A glutamate on one of the target's helices was the most distinctive residue of the site, with side chains from both CDR1 and CDR2 of the starting nanobody (VHH) gathered around it. The target was a DUF4258 domain-containing protein from Myxococcales, and its sequence here may cover just one domain.

Target: MKEPFDRNEAKKLVLKILNEGLTVFSRHAEEELAKDDLTTVDATNVLRAGKITEPAELERDTWRYRVHTERMVVVVSFVSESKLRIVTAWRKKK

Starting nanobody: QVQLVEYGGGSVQAGGYLRLSCVASGSVSSINVMGWYRQAPGKERELVASIHRLGLILYADSVKGRFTISRDNAKNTVYLQMNSLKPEDTAVYYCAADLGDEDGTTYWGQGTQVTVSS

Predicted complex (target, then binder):
């Protein structure tokens, strides 16, 4: 299938990759998690429980998807149908 | 640049166990995730288990509860303890190191054969 995925296709692929594929973190994502005192497990929990409610965004030839919970955002890209890259993550502020 | 060498493959009876190890050398600080993949004849290579440099561990559903991935950072070594082996686990097992970059840069070991007889 070809990008951009709609929100349902993207969420299904995220869950498939978390179960059967590889999840990697950009250096930026690692730094942002540390700044907010969050772990890689916190990020993957957001990916499992969160929702994609916005259209995919194209940045530097890479489609990006925002996964939201009430407290966090995790931004992902698909390197392949079996590899997910966490691009950035942050704790939402009031 | 990263080099990976696997150890520990072999033949066992169903219900048996093996422990694989993978020693990394070279630019090991650039590694984001290390893991184990396997490939049986005529099948696609599949992820078995992975361990992120910050400690996140993920397993394929087919091996959960039977396989354990761990690491020794002092030795730049990743292990796969394989318990309760089944004939369907028969495959070449490959160690992989992924840099986590946008280009998907991955380094592979040469692979080690695991054969599980019924």
């Amino acid at each position: 299938m070809k990008e951009p995925f709609d929100r349902n296709e993207a969420k299904k692929l995220v869950l498939k990759i978390l179960n059967e594929g590889l999840t990697v973190f950009s250096r930026h994502a690692e730094e942002e998690l540390a700044k907010d005192d969050l772990t890689t497990v916190d990020a993957t929990n957001v990916l499992r429980a969160g929702k994609i409610t916005e259209p995919a965004e194209l940045e530097r030839d890479t489609w990006r998807y925002r996964v939201h919970t009430e407290r966090m955002v995790v931004v992902v890209s698909f390197v392949s149908e079996s590899k997910l890259r966490i691009v950035t993550a942050w704790r939402k502020k009031k | 640049q990263v080099q990976l060498v696997e150890y520990g493959g072999g033949s066992v009876q169903a219900g048996g166990y093996l422990r694989l190890s993978c020693v990394a050398s070279g630019s090991v600080s650039s590694i984001n995730v290390m893991g184990w993949y396997r490939q049986a004849p005529g099948k696609e290579r599949e992820l078995v288990a992975s361990i992120h440099r910050l400690g996140l561990i993920l397993y394929a559903d087919s091996v959960k509860g039977r396989f354990t991935i761990s690491r020794d950072n002092a030795k730049n070594t990743v292990y796969l303890q394989m318990n309760s082996l089944k004939p369907e686990d028969t495959a070449v097992y490959y160690c992989a190191a992924d840099l986590g970059d946008e280009d998907g840069t991955t380094y592979w070991g040469q692979g080690t054969q695991v054969t599980v007889s019924s």

All structures and changes in binding came from a computational model judging predicted interfaces, and none was measured. Residues are numbered sequentially along each chain, not by an antibody scheme.

That glutamate, the target's E30, formed hydrogen bonds with the binder's N32 and H52 and a salt bridge with its R53. Nearby, the binder's V33 rested on the target's strand residues L22 and V24. In CDR3, D98 paired with the target's K83, and E102 with its R64 and R85. Each variant was built on the best design so far, the incumbent, and compared with it.

R53Y, in CDR2, was predicted to diminish binding sharply. The arginine had formed a salt bridge with the target's E30 while lying against its like-charged R27, whereas the tyrosine made no consistent contact. Elsewhere, the binder's L47 left the target's L22 and E102 lost its salt bridge to the target's R85, although the backbone of D101 gained a hydrogen bond there. The attraction to E30 apparently outweighed any repulsion from R27.

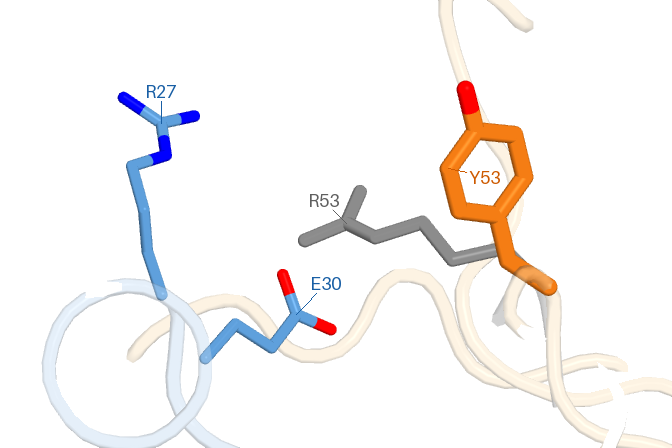
R53Y beside the target's R27 and E30, with the old side chain in gray, the new one in orange and target residues in blue. Here and below, any dashes link polar atoms that lie close in one sampled model; a bond that most other predictions lack is treated as absent in the text.

With L56G, also in CDR2, predicted affinity fell steeply. The leucine had covered the target's F25, T40, V41 and T44, and without it the model could not place the binder reliably. In the starting design, at least, that nonpolar contact seemed to help hold the complex together.

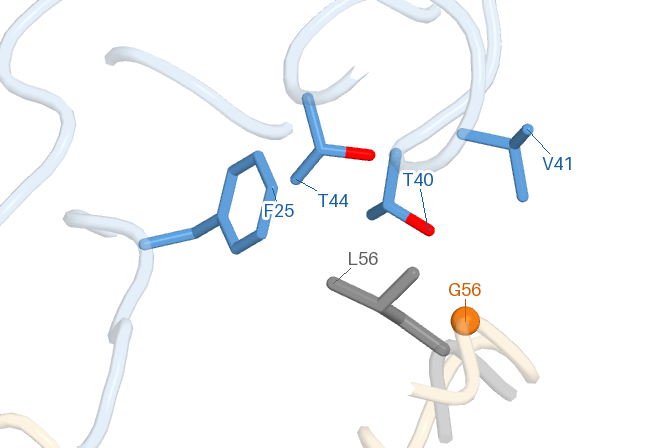
L56G with the target's F25, T40, V41 and T44.

L58W, further along CDR2, was predicted to boost binding. The leucine had only grazed the target's L18, T23 and R48. Tryptophan formed a hydrogen bond to the backbone of the target's L18 and lay against N19 and E20, where a helix gives way to a loop. Its broad ring and NH donor probably suited this exposed backbone better than a purely aliphatic side chain. This variant became the incumbent.

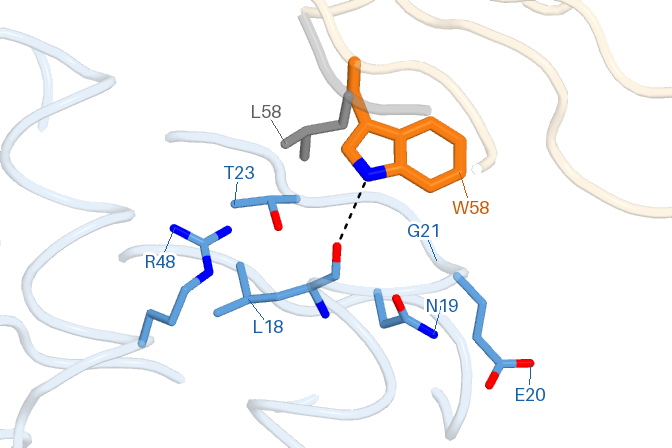
L58W among the target's L18, N19, E20, G21, T23 and R48.

For V33I+E102N, in CDR1 and CDR3, predicted affinity dropped far below the incumbent's. Isoleucine met the target's L22 as valine had, but asparagine traded the salt bridges with the target's R64 and R85 for a backbone hydrogen bond to R85. The binder's D98 picked up the target's V24, and D101 reached its S26 and the backbone of R27. The lost charge was a plausible cause, though the mutations were not separated.

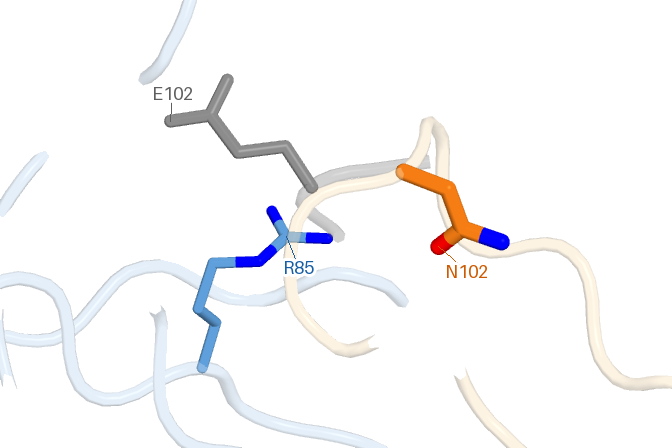
E102N near the target's R85, with the old binder laid onto the new pose.

D101N+E102D, in CDR3, was predicted to diminish binding greatly. Position 101 was marginal to the interface before and after. Aspartate at 102 kept the salt bridge to the target's R85 but lost the one to R64, along with the close packing against R85. The shorter acid may have lacked the reach to serve both arginines, though the charge removed at 101 could also have mattered.

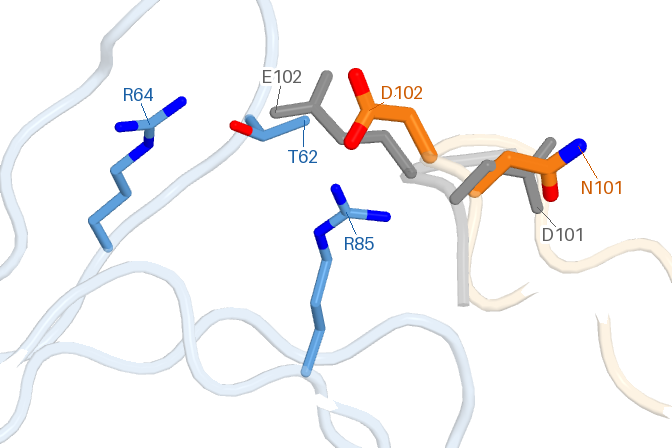
D101N+E102D with the target's T62, R64 and R85.

L56Y brought a large fall in predicted affinity. The incumbent's leucine sat against the target's F25, T40 and V41, while the tyrosine met only T44. The rigid, bulkier ring probably could not fit the same space.

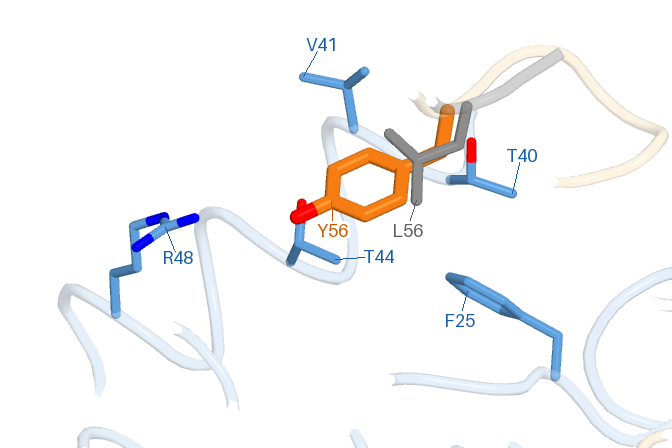
L56Y beside the target's F25, T40, V41, T44 and R48.

E102T, too, was predicted to diminish binding heavily. The salt bridges to the target's R64 and R85 gave way to a backbone hydrogen bond with R85, and the binder's D98 and D101 gained the same contacts as in V33I+E102N. As a single mutation, it strengthened the inference that this basic patch called for a glutamate, and that extra contacts elsewhere in CDR3 were poor compensation.

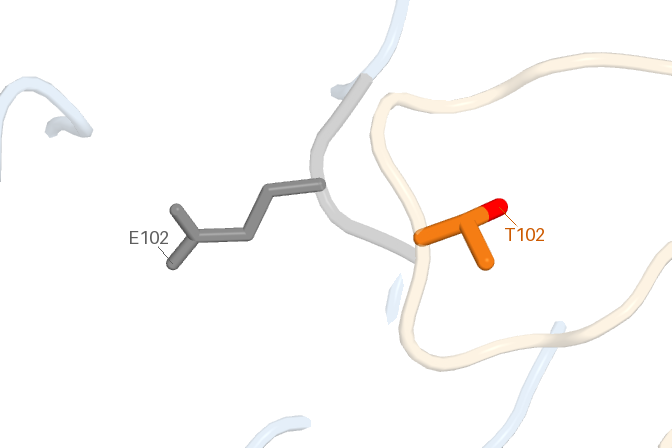
E102T with the old binder laid onto the new pose and no target residue close enough to draw.

After G100D, in CDR3, predicted affinity fell a long way. The backbone hydrogen bond to the target's R85 survived, and the binder's D101 added another, so the contacts did not explain the result. Glycine may have allowed a loop shape or close approach that a side chain hindered.

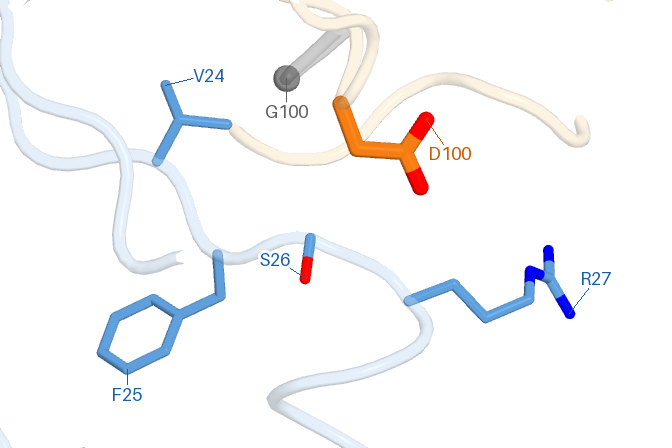
G100D near the target's V24, F25, S26 and R27.

H52F+L56D was predicted to diminish binding severely, and the model found no dependable binding arrangement. The histidine had lain against the target's F25 and E30 and formed a hydrogen bond with E30, which a phenylalanine side chain cannot do. Aspartate brought a charge to where leucine had met the target's F25, T40 and V41. Either change could have been responsible.

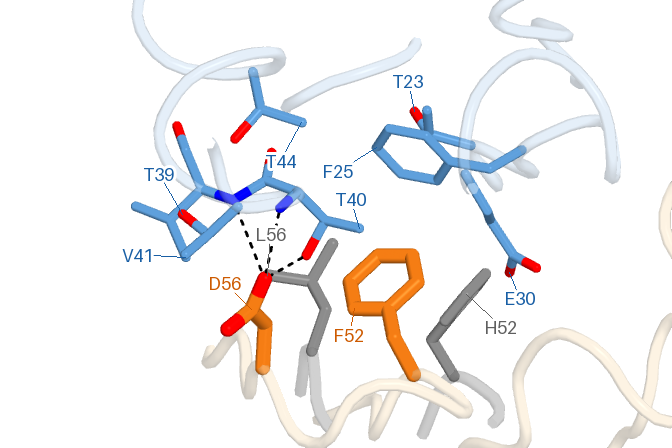
H52F+L56D with the target's T23, F25, E30, T39, T40, V41 and T44.

With H52L+L56M, predicted affinity again fell sharply, and the binder's placement was uncertain. Methionine is a fairly conservative replacement for leucine, whereas leucine at 52 offered neither a ring for the target's F25 nor a donor for its E30. That cast suspicion on the loss of histidine without isolating it.

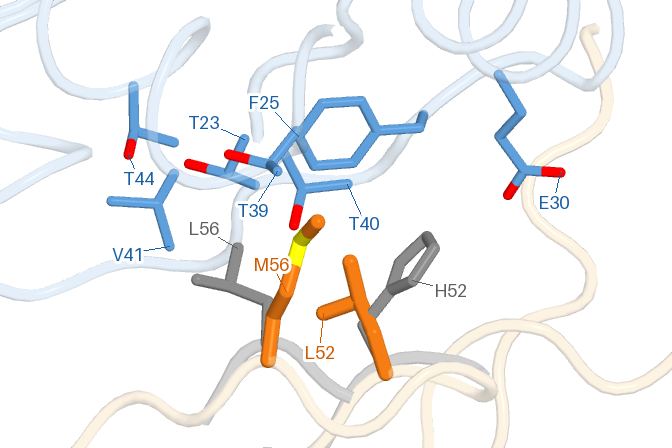
H52L+L56M laid onto the earlier design's pose, near the target's T23, F25, E30, T39, T40, V41 and T44.

S30A+L56F produced a steep drop in predicted affinity and no trustworthy model of the complex. The binder's S30, in CDR1, had made no lasting contact with the target. A poorly fitting ring at 56 would be consistent with L56Y, although an effect of alanine on the shape of CDR1 could not be excluded.

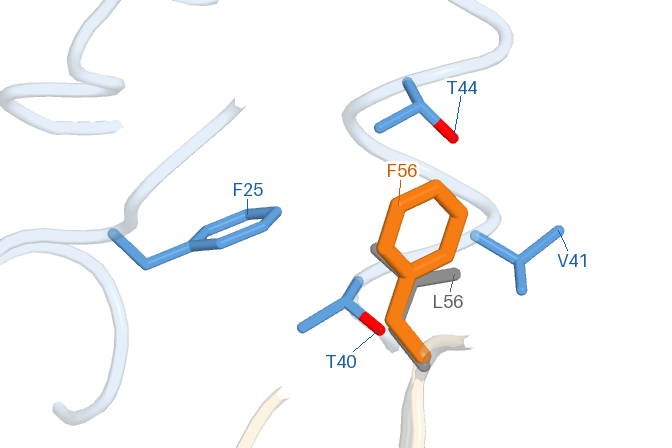
L56F beside the target's F25, T40, V41 and T44.

L56G+D103L was predicted to boost binding. Glycine gave up the leucine's contacts with the target's F25 and V41 and only brushed T40, while position 103 in CDR3 skimmed the target's V79 both before and after. The contacts did not account for the gain. L56G had been very costly in the starting design, so W58, the change at 103 or both may have made the leucine dispensable. Neither mutation could be credited alone, and both were carried forward in the new incumbent.

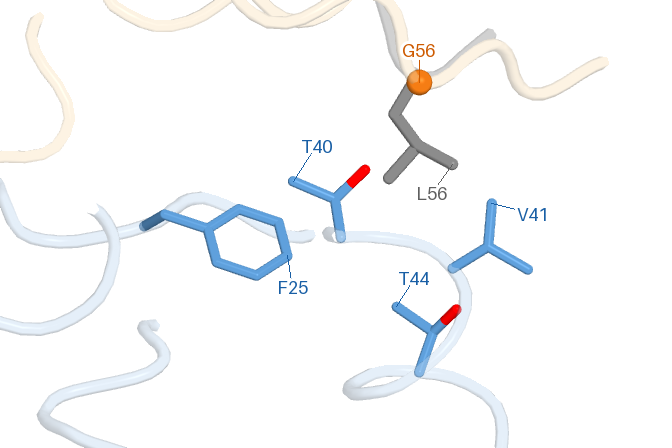
L56G as part of the double mutation, with the target's F25, T40, V41 and T44.

For N32Q+T106I, predicted affinity fell markedly, and the model could not settle on a complex. In CDR1, the asparagine had formed hydrogen bonds with both the target's E30 and the backbone of its F25, a geometry that the longer glutamine might not reproduce. In CDR3, isoleucine removed the hydroxyl that had bonded to the target's K83. The cost could not be divided between them.

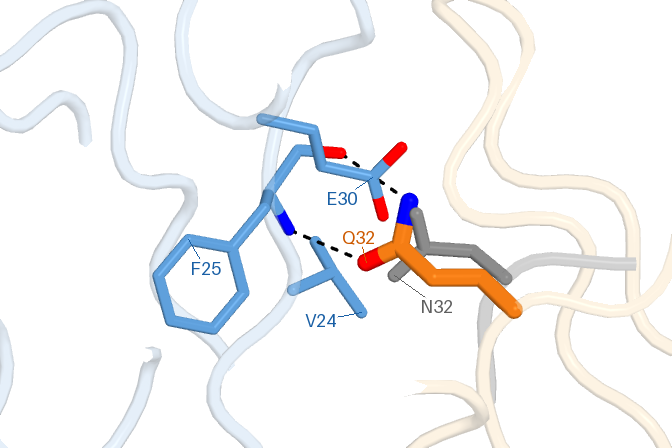
N32Q near the target's V24, F25 and E30.

H52Q+W58Q was predicted to diminish binding substantially. Glutamine at 52 stayed against the target's F25 but bonded to the backbone of T23 instead of to E30. Glutamine at 58 bonded to the backbone of the target's G21, giving up L18 and E20. The binder's N32 also lost the target's E30 and V33 lost its L22, while E102 gained a salt bridge with its R60. The new polar contacts seemed unable to replace those the rings had supported.

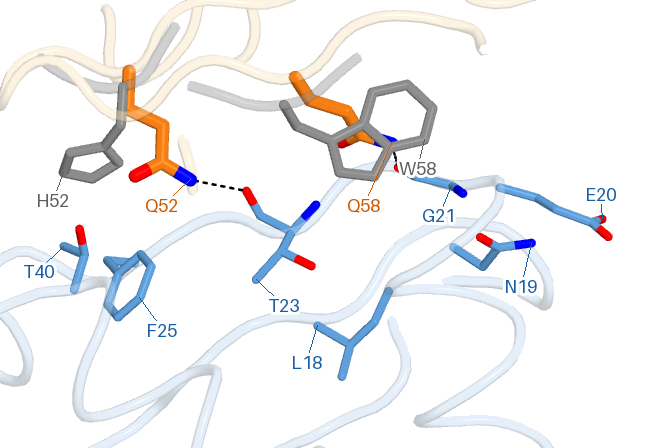
H52Q+W58Q among the target's L18, N19, E20, G21, T23, F25 and T40.

V33A sent predicted affinity far down and left the binder without a credible placement. Valine had nestled against the target's L22 and V24, and a lone methyl group was probably too small to cover that hydrophobic stretch of strand.

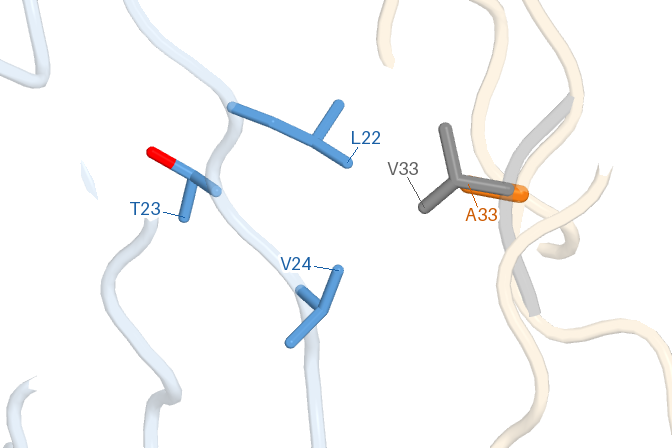
V33A laid onto the earlier design's pose, by the target's L22, T23 and V24.

N32H+G100H was predicted to diminish binding drastically, with no reliable structure for the complex. Histidine replaced both the small amide that linked the target's E30 and F25 and the glycine whose backbone bonded to its R85. Crowding at either position was plausible, but their effects were not separated.

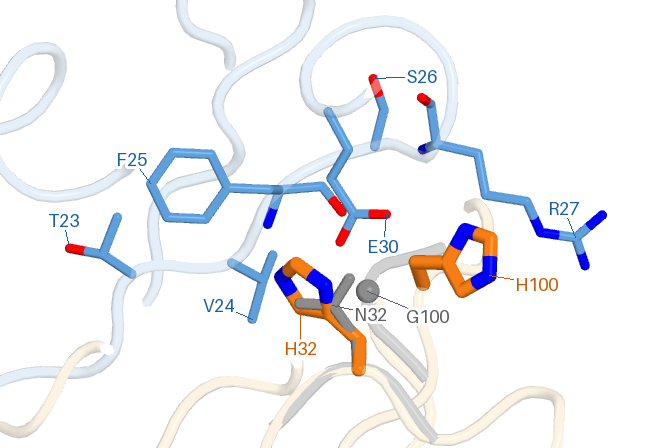
N32H+G100H laid onto the earlier design's pose, near the target's T23, V24, F25, S26, R27 and E30.

L103K left predicted affinity essentially unchanged, and the incumbent stayed. Lysine, like leucine, made only glancing contact with the target's V79. That such different side chains fared alike argued against a specific hydrophobic role for L103.

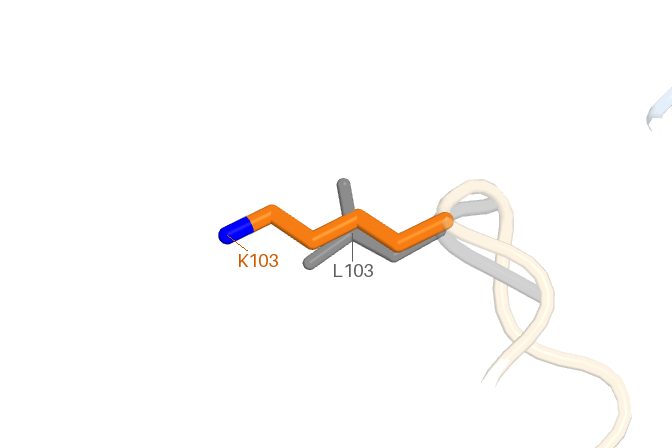
L103K, with no target residue close enough to draw.

With G56S, predicted affinity held about level, so the glycine was retained. Serine remained at the fringe of the target's T40, as glycine had. In this background, position 56 appeared to accept a small side chain without gaining from it.

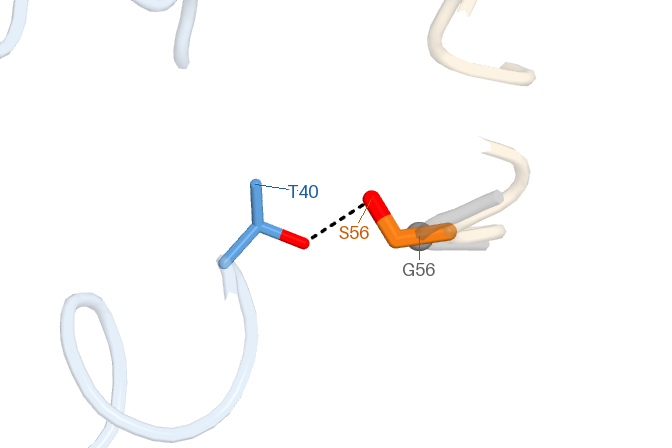
G56S beside the target's T40.

W58K+G100I led to a large fall in predicted affinity, and the model could not dock the binder with any certainty. Lysine removed the ring that had bonded to the backbone of the target's L18 and rested on E20. Isoleucine put a branched side chain where the glycine backbone had met the target's R85. Earlier variants suggested that either change could be costly.

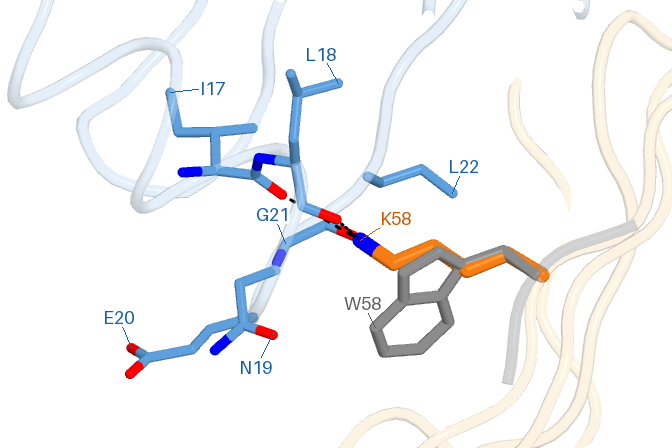
W58K with the target's I17, L18, N19, E20, G21 and L22.

The best design overall was the incumbent carrying L56G+L58W+D103L. Its predicted affinity was far above that of the starting nanobody, and its interface was modelled with confidence.

Final nanobody: QVQLVEYGGGSVQAGGYLRLSCVASGSVSSINVMGWYRQAPGKERELVASIHRLGGIWYADSVKGRFTISRDNAKNTVYLQMNSLKPEDTAVYYCAADLGDELGTTYWGQGTQVTVSS

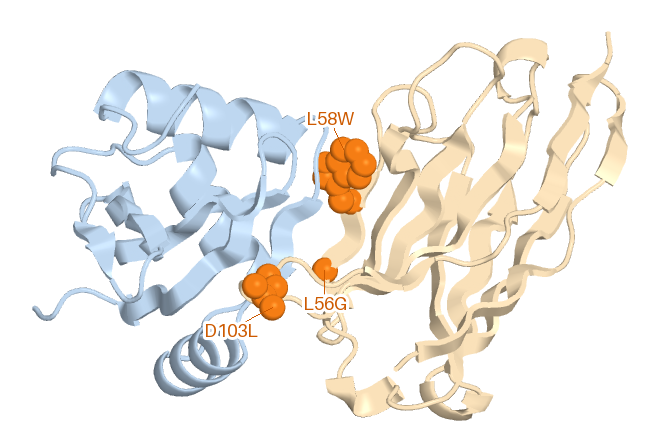
The whole final complex, with the target in pale blue, the binder in pale orange and the side chains that differ from the start as orange spheres.

Taken together, the predictions favored a binder that surrounded the target's E30 with hydrogen-bond donors and a positive charge: asparagine at 32, histidine at 52 and arginine at 53. Of these, only R53 was tested alone. They also favored valine at 33 over the target's L22 and V24, and tryptophan at 58 against the backbone of its L18. In CDR3, they favored glycine at 100 and the long acidic side chain of E102 for the target's R64 and R85. The binder's D98, T106 and G104 backbone engaged the target's K83, though their individual contributions were unknown.

Position 56 depended on context: glycine or serine served alongside W58 and L103, but glycine was very costly in the starting design. Position 103 accepted leucine or lysine about equally. The changes to avoid, on these predictions, were removing the charge at 53 or 102, shrinking V33, adding a side chain at 100 and placing an aromatic ring at 56. Every variant that replaced N32, H52 or W58 was also predicted to bind far more weakly, though each carried a second mutation.